# Substitutions in a minibinder against a PLAT domain-containing protein

Target, a PLAT domain-containing protein: MPGITKYSLTVTALGALLLSGAVSAPAAHAEAARAESGSFLVRNDGGYVATFDVAYDLDGRRTTEKSGNFTLGVTKELEVPAGATNIDLKVEEYWLPALKTTIFTKHFESPVTECYSIWGTTLAPAYRQISC

Starting binder: DEALRRAVFDFFYEPYLEMFREENANDGGDGRVSEAEAERRIRAAARILLADFERHPVRFVRKILSLL

Folding the sequences together gives this model.
């Protein structure tokens, strides 16, 4: 299933893209690449508006799925399709509509299912992994 | 100064409310959160930001300037 959110895709104006996946073994397990779909769930427990996106390679194309903006007490989930590789999760908080800062990023070579809480304040945002 | 506090609150509340209204319009209103509840949550977030500014005003301003 392709990663779909109810809140439509928006163009992301990202400043820095640092991908660390280039050092990963080229002999990545084809078994893992074709195995299962995944998802990322983010619960906003922080005093800010947040957004996250998931970018991945599939069928020779790079796709970015976006959660849209969500406030305190809201949870958003994006799915990652089976067969996706070079997966980048980026979770951000807003200071102003045009000003975001990154709370955290993660990189995966194949789909995973992980859930996070983001919390704290705009000045001191934090995250932790939580049970799905 | 109350006028400053109100200005800082509005600085965050107004754009956040605008962002919610734009997303709600695009989603067709199928949200689990009513507009009234969204306003309450956005107001709560703006109050937290105001409290951060009042507690650490120099740090708050330095952070914003670093983002410009």
């Amino acid at each position: 299933m392709p990663g779909i959110t109810k809140y439509s895709l928006t163009v992301t104006a990202l400043g820095a893209l640092l991908l660390s996946g280039a050092v990963s073994a080229p002999a990545a397990h084809a078994e893992a690449a074709r195995a299962e779909s995944g998802s990322f769930l983010v619960r906003n427990d922080g005093g800010y508006v947040a957004t996250f996106d998931v970018a991945y390679d599939l069928d020779g194309r790079r796709t970015t799925e976006k959660s849209g903006n969500f406030t305190l007490g809201v949870t958003k989930e994006l799915e990652v399709p089976a067969g996706a590789t070079n997966i980048d999760l980026k979770v951000e908080e807003y200071w102003l509509p045009a000003l975001k800062t990154t709370i955290f990023t993660k990189h995966f070579e194949s789909p995973v299912t992980e859930c996070y809480s983001i919390w704290g304040t705009t000045l001191a945002p934090a995250y932790r992994q939580i049970s799905c | 100064d109350e006028a400053l506090r109100r200005a800082v609150f509005d600085f965050f509340y107004e754009p956040y409310l605008e962002m919610f209204r734009e997303e709600n319009a695009n989603d067709g209103g199928d949200g689990r959160v009513s507009e009234a509840e969204a306003e309450r949550r956005i107001r709560a977030a703006a109050r937290i930001l105001l409290a951060d500014f009042e507690r650490h005003p120099v740090r708050f301003v330095r952070k914003i300037l670093s983002l410009l």

Every structure described here, and every gain, loss or tie, was computed rather than measured.

## Methionine in place of Phe20

The first variant put methionine in place of Phe20, a residue in the binder's first helix with no steady target contact. It was predicted to be comparable to the starting design, which remained the running best. Met20 reached the target's Asn69, apparently to little effect.

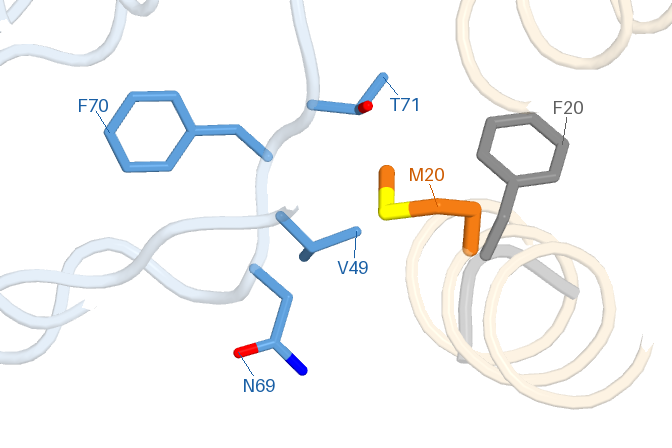
Binder Phe20 (gray) and its methionine replacement (orange), with target Val49, Asn69, Phe70 and Thr71 (blue). Only one of the repeated predictions is pictured each time, with dashes for its possible hydrogen bonds; a bond that most other predictions lack is treated as absent in the text.

## Leucine in place of Phe60

Phe60, in the binder's third helix, lay against the target's Trp95 and Leu123. Honestly, the leucine variant looked like a step backward in the predictions. It could not be placed reliably on the target; perhaps leucine covered the tryptophan less well than a broad aromatic ring.

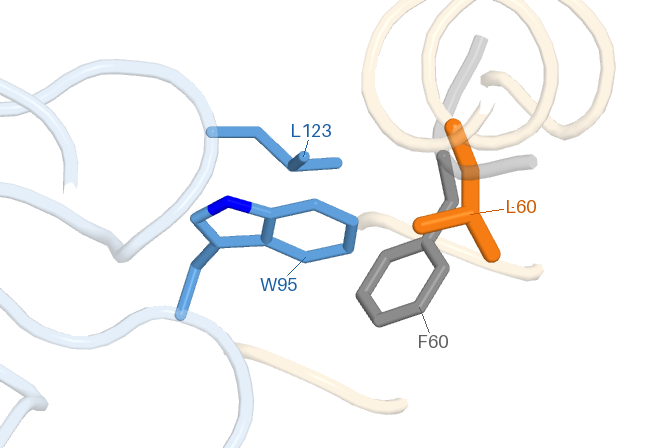
Leucine in place of binder Phe60, with target Trp95 and Leu123.

## Phenylalanine in place of Asp52

Asp52, in the binder's second helix, hydrogen-bonded to the target's Thr121 and rested against both it and Leu123. Phenylalanine here weakened predicted affinity. No dependable binding arrangement emerged, but a phenyl ring cannot replace a carboxylate's hydrogen bonding, which may explain the loss.

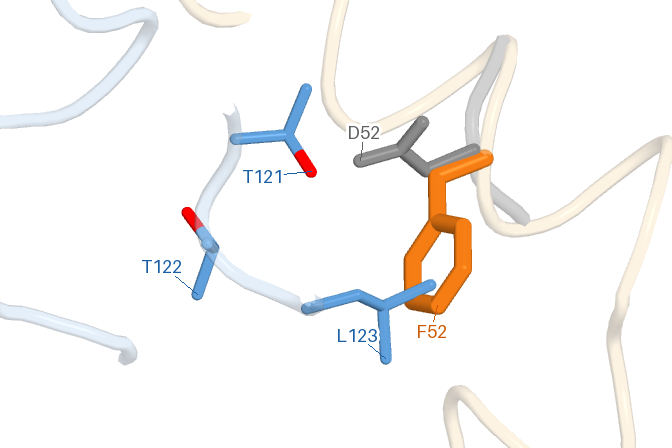
Phenylalanine in place of binder Asp52, overlaid on the earlier design's pose, with target Thr121, Thr122 and Leu123.

## Tyrosine in place of Arg41

The binder's Arg41, also in helix 2, touched the target's Gly73 and hydrogen-bonded to its backbone. The tyrosine variant was a weaker predicted hit than the running best. Its placement was uncertain, though a rigid ring might plausibly miss a backbone that long, flexible arginine could reach.

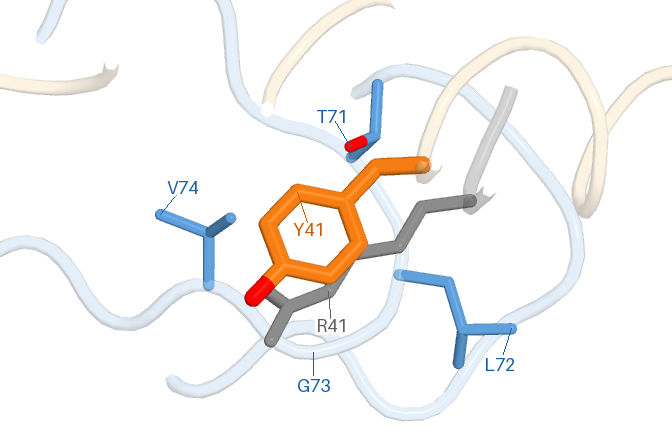
Tyrosine in place of binder Arg41, with target Thr71 through Val74.

## Alanine in place of Arg59

Arg59, in binder helix 3, leaned on the target's Leu123. Cutting it back to alanine looked like a wash in the modelling. Ala59 only grazed Leu123, and the binder's Asp52 also lost its packing there, suggesting that these particular contacts contributed little.

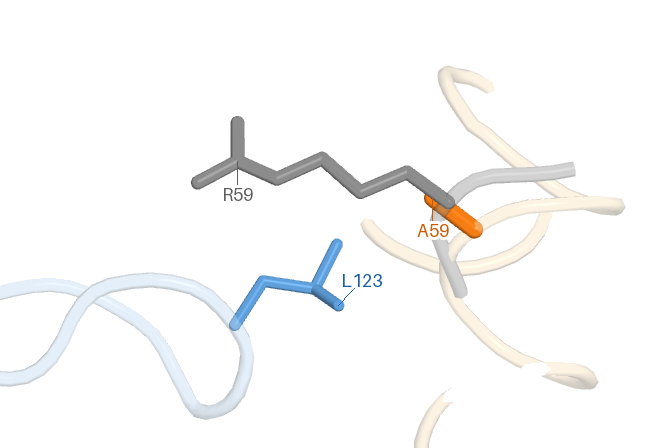
Alanine in place of binder Arg59, with target Leu123.

## Leucine in place of Pro15

Pro15, in binder helix 1, sat against the target's Pro97. Substituting leucine lowered the computed affinity. There was no trustworthy complex to inspect, so the cause remained open: proline's compact ring may have suited the contact, or its constrained backbone may have shaped the helix.

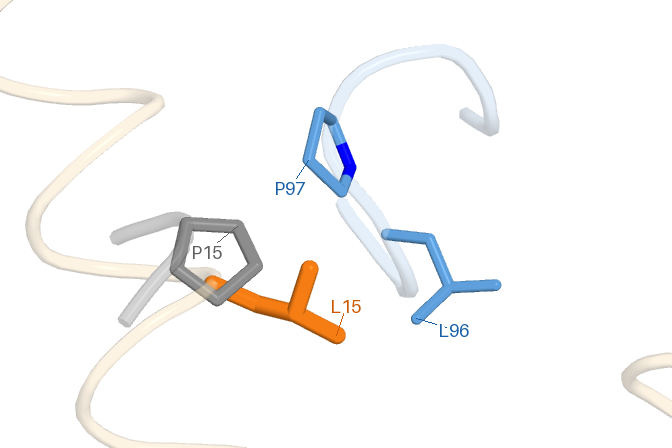
Leucine in place of binder Pro15, with target Leu96 and Pro97.

## Lysine in place of Arg59

Lysine in place of the binder's Arg59 kept a long, positive side chain where arginine had met the target's Leu123. This binder was predicted to be on a par with the running best. Lys59 preserved that contact, while binder Glu23 and Ile42 slipped off target Gly68 and Thr71, respectively, at no evident cost.

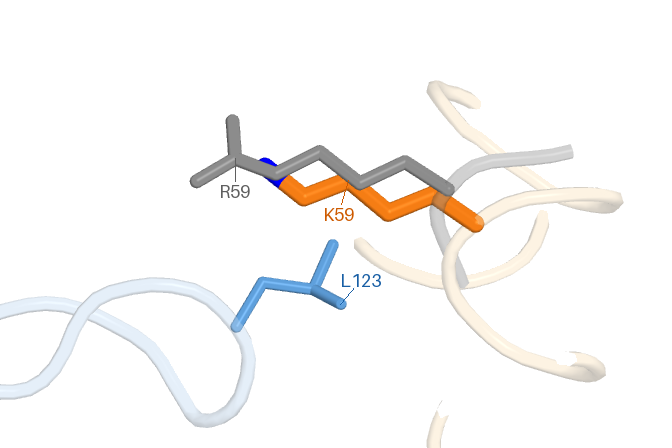
Lysine in place of binder Arg59, with target Leu123.

## Glutamate in place of Arg59

Glutamate reversed the charge of the binder's Arg59, beside the target's Leu123. Frankly, the prediction looked like a tie. Glu59 scarcely reached Leu123; taken with alanine and lysine, this suggested that neither charge nor length mattered much here.

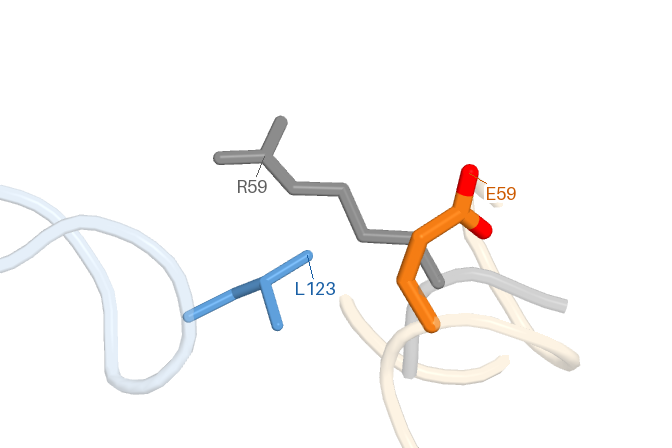
Glutamate in place of binder Arg59, with target Leu123.

## Histidine in place of Leu67

Leu67, at the end of binder helix 3, nestled among the target's Trp95, Leu99 and Thr101. Histidine reduced the expected affinity, leaving the starting design as the running best. The variant had no convincing position on the target, possibly because a polar imidazole suited this largely hydrophobic patch poorly.

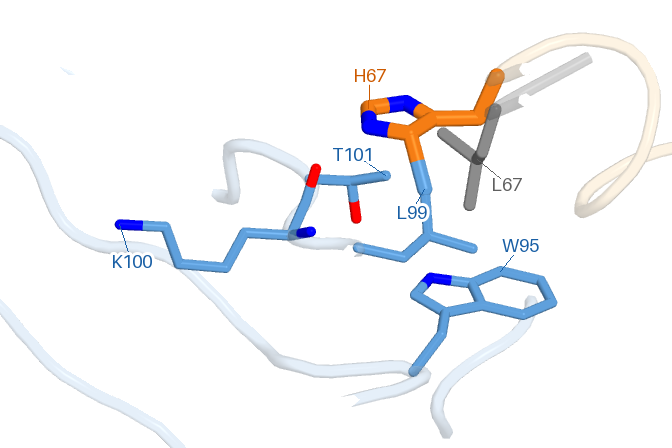
Histidine in place of binder Leu67, with target Trp95, Leu99, Lys100 and Thr101.

## Serine in place of Ile48

Ile48, in binder helix 2, pressed against Gly47 in a target loop. The binder with serine was predicted to be a far stronger hit and became the running best.

Ser48 stayed against Gly47 and hydrogen-bonded to its backbone, while binder Asp52 gained a hydrogen bond to the backbone of target Leu123. Binder Glu23, Ile42 and Phe60 lost contact with target Gly68, Thr71 and Leu123, respectively. Glycine leaves its backbone accessible, so a small polar partner probably suited it better than a bulky hydrocarbon.

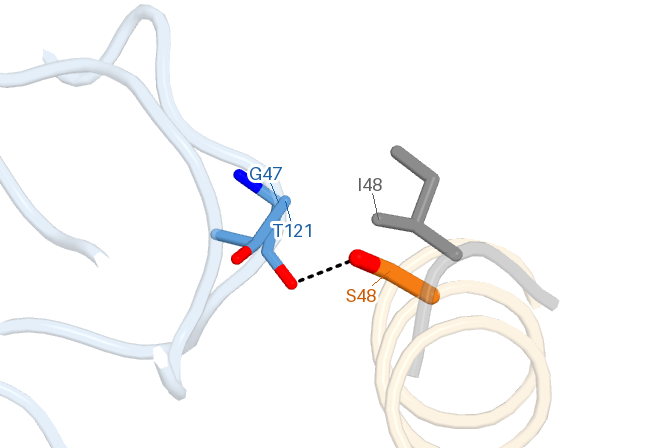
Serine in place of binder Ile48, with target Gly47 and Thr121.

## Valine in place of Ala45

With Ser48 carried forward, valine went in place of Ala45 in binder helix 2, where the methyl group had only brushed the target's Gly47, Tyr48 and Val49. This looked like an improvement in the predictions and became the running best.

Val45 packed against Tyr48 and Val49, and binder Tyr16 gained a hydrogen bond to the backbone of target Leu96. The extra methyl groups likely filled a small hydrophobic gap.

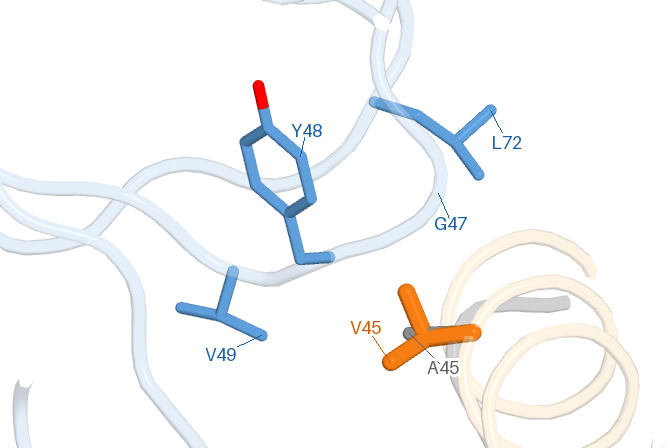
Valine in place of binder Ala45, with target Gly47, Tyr48, Val49 and Leu72.

## Alanine in place of Asp52

In the running best, now carrying Val45 and Ser48, binder Asp52 hydrogen-bonded to target Thr121 and the backbone of Thr122 and Leu123. Alanine weakened the modelled affinity. It still touched Leu123 but lost those bonds, and new packing elsewhere, on target Asn69 and Thr71, did not compensate. As with phenylalanine, the missing carboxylate seemed the likeliest cause.

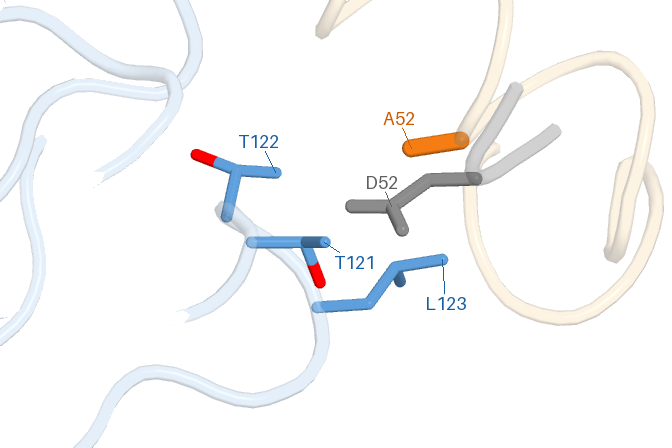
Alanine in place of binder Asp52, with target Thr121, Thr122 and Leu123.

## Alanine in place of Phe60

Alanine removed the ring of binder Phe60, which by now rested on target Trp95 alone. The result was a far weaker predicted hit than the running best.

Ala60 hardly reached Trp95 or Leu123. Although new contacts formed, including binder Leu49 against Trp95, binder Tyr16 lost its hydrogen bond to target Leu96 and its contact with Pro97. Together with the leucine result, this suggested that Trp95 needed a large, probably aromatic partner here.

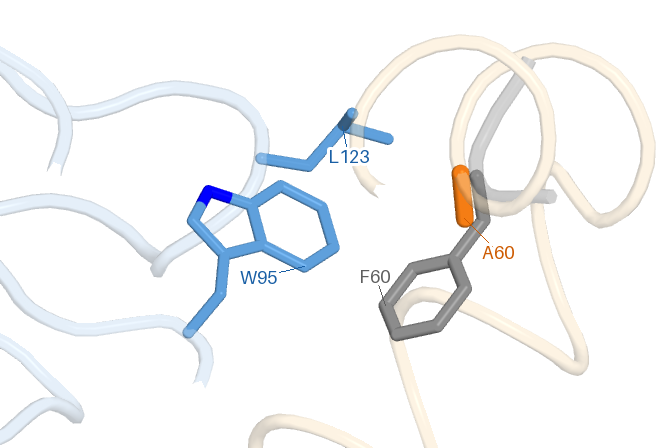
Alanine in place of binder Phe60, with target Trp95 and Leu123.

## Isoleucine in place of Val45

Isoleucine added a carbon to the binder's Val45, which lay against target Tyr48 and Val49. Honestly, the computed result looked like a wash, and valine stayed. Ile45 kept Tyr48 but exchanged Val49 for target Thr71 and Leu72, apparently an even trade.

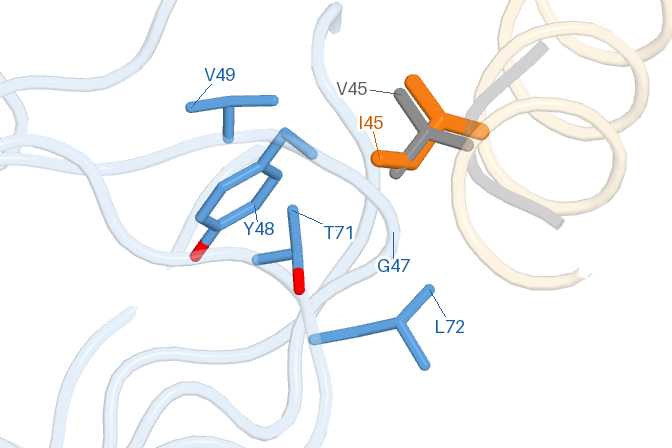
Isoleucine in place of binder Val45, with target Tyr48, Val49, Thr71 and Leu72.

## Asparagine in place of Ser48

The binder's Ser48 both touched target Gly47 and hydrogen-bonded to its backbone. Asparagine left predicted affinity about where it was, so serine was retained. Asn48 kept the backbone bond, although binder Asp52 lost its bond to target Thr121. Either modest polar side chain seemed to suit this spot.

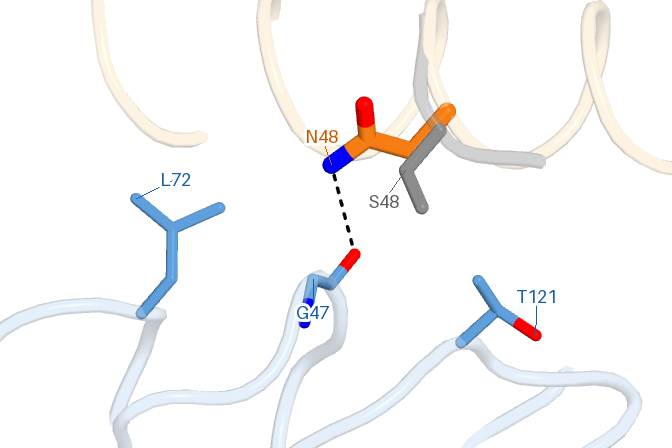
Asparagine in place of binder Ser48, with target Gly47, Leu72 and Thr121.

## Phenylalanine in place of Val45

Phenylalanine put a ring where binder Val45 had met target Tyr48 and Val49. This binder was predicted to be much weaker than the running best.

Phe45 touched the same residues, but binder Tyr16 lost its hydrogen bond to the backbone of target Tyr94, and binder Ser48 no longer packed against target Gly47. A space that accepted valine or isoleucine was probably too small for the ring, which then disturbed neighbouring contacts.

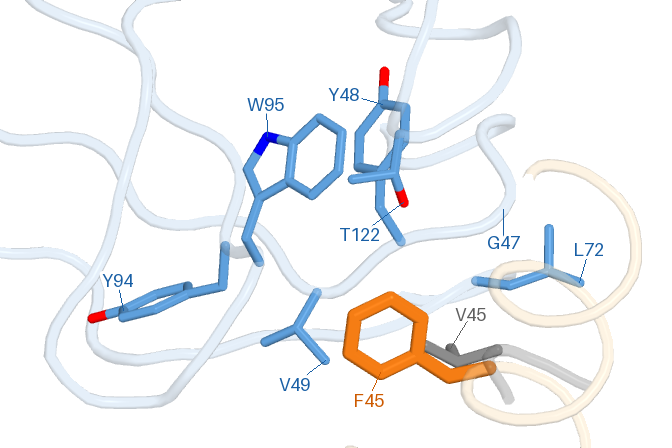
Phenylalanine in place of binder Val45, with target Gly47, Tyr48, Val49, Tyr94 and Trp95.

## Leucine in place of Tyr16

Tyr16, in binder helix 1, contacted the target's Val49, Tyr94, Leu96 and Pro97 and hydrogen-bonded to the backbone from Tyr94 to Leu96. The leucine variant looked like a step forward in the predictions and became the running best.

Leu16 touched only Leu96, and binder Ser48 lost its hydrogen bond to target Gly47. However, binder Phe12, Pro15 and Met19 gained packing against target Trp95, Leu96 and Tyr94, respectively. The smaller side chain may have let the whole helix settle more snugly, outweighing the lost bonds.

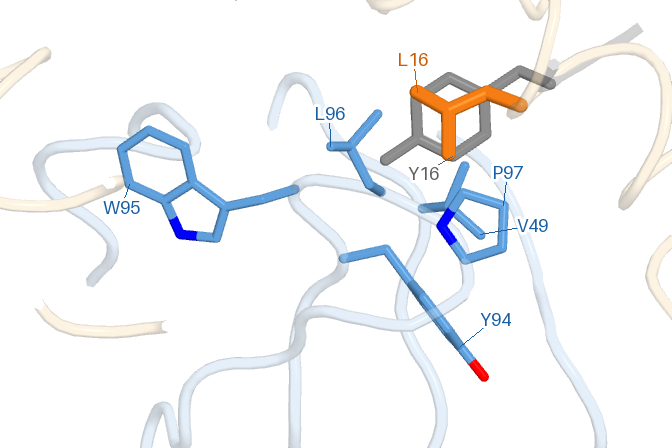
Leucine in place of binder Tyr16, with target Val49 and Tyr94 through Pro97.

## What the target wanted from a binder

The overall best design carried Leu16, Val45 and Ser48, and was predicted to be far better than the start.

Its sequence: DEALRRAVFDFFYEPLLEMFREENANDGGDGRVSEAEAERRIRAVARSLLADFERHPVRFVRKILSLL

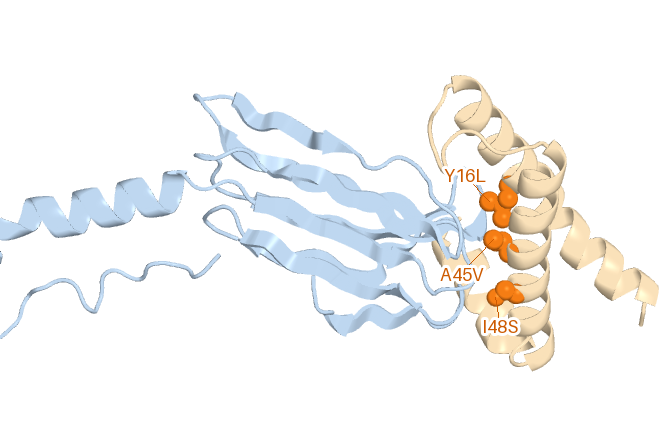
The final complex, with the target pale blue, the binder pale orange and the side chains that differ from the start as orange spheres.

The predictions favored hydrophobic cover over the target's Trp95, Leu96, Pro97 and Leu99. The binder supplied it through Phe11, Phe12, Pro15, Leu16 and Met19 in helix 1, and Phe60, Ile64 and Leu67 in helix 3. Among the residues tried, proline did best at 15, phenylalanine at 60, and leucine at 16 and 67. Position 45 called for a medium-sized branched side chain, valine or isoleucine, against target Tyr48.

Along the target's loops, the predictions favored polar partners: serine or asparagine at binder position 48 facing Gly47, and aspartate at 52 facing Thr121 through Leu123. Arginine was preferable to tyrosine at 41, although it made no steady contact in the final complex. Binder Glu23 and Asp30 hydrogen-bonded to target Asn69 and Thr71, respectively, but were never varied, while positions 20 and 59 tolerated the substitutions tried.

By these predictions, the changes most worth avoiding in the binder were cutting Phe60 back to alanine and crowding position 45 with a ring. Removing the carboxylate at 52 also hurt, and isoleucine at 48 was a much poorer choice than serine.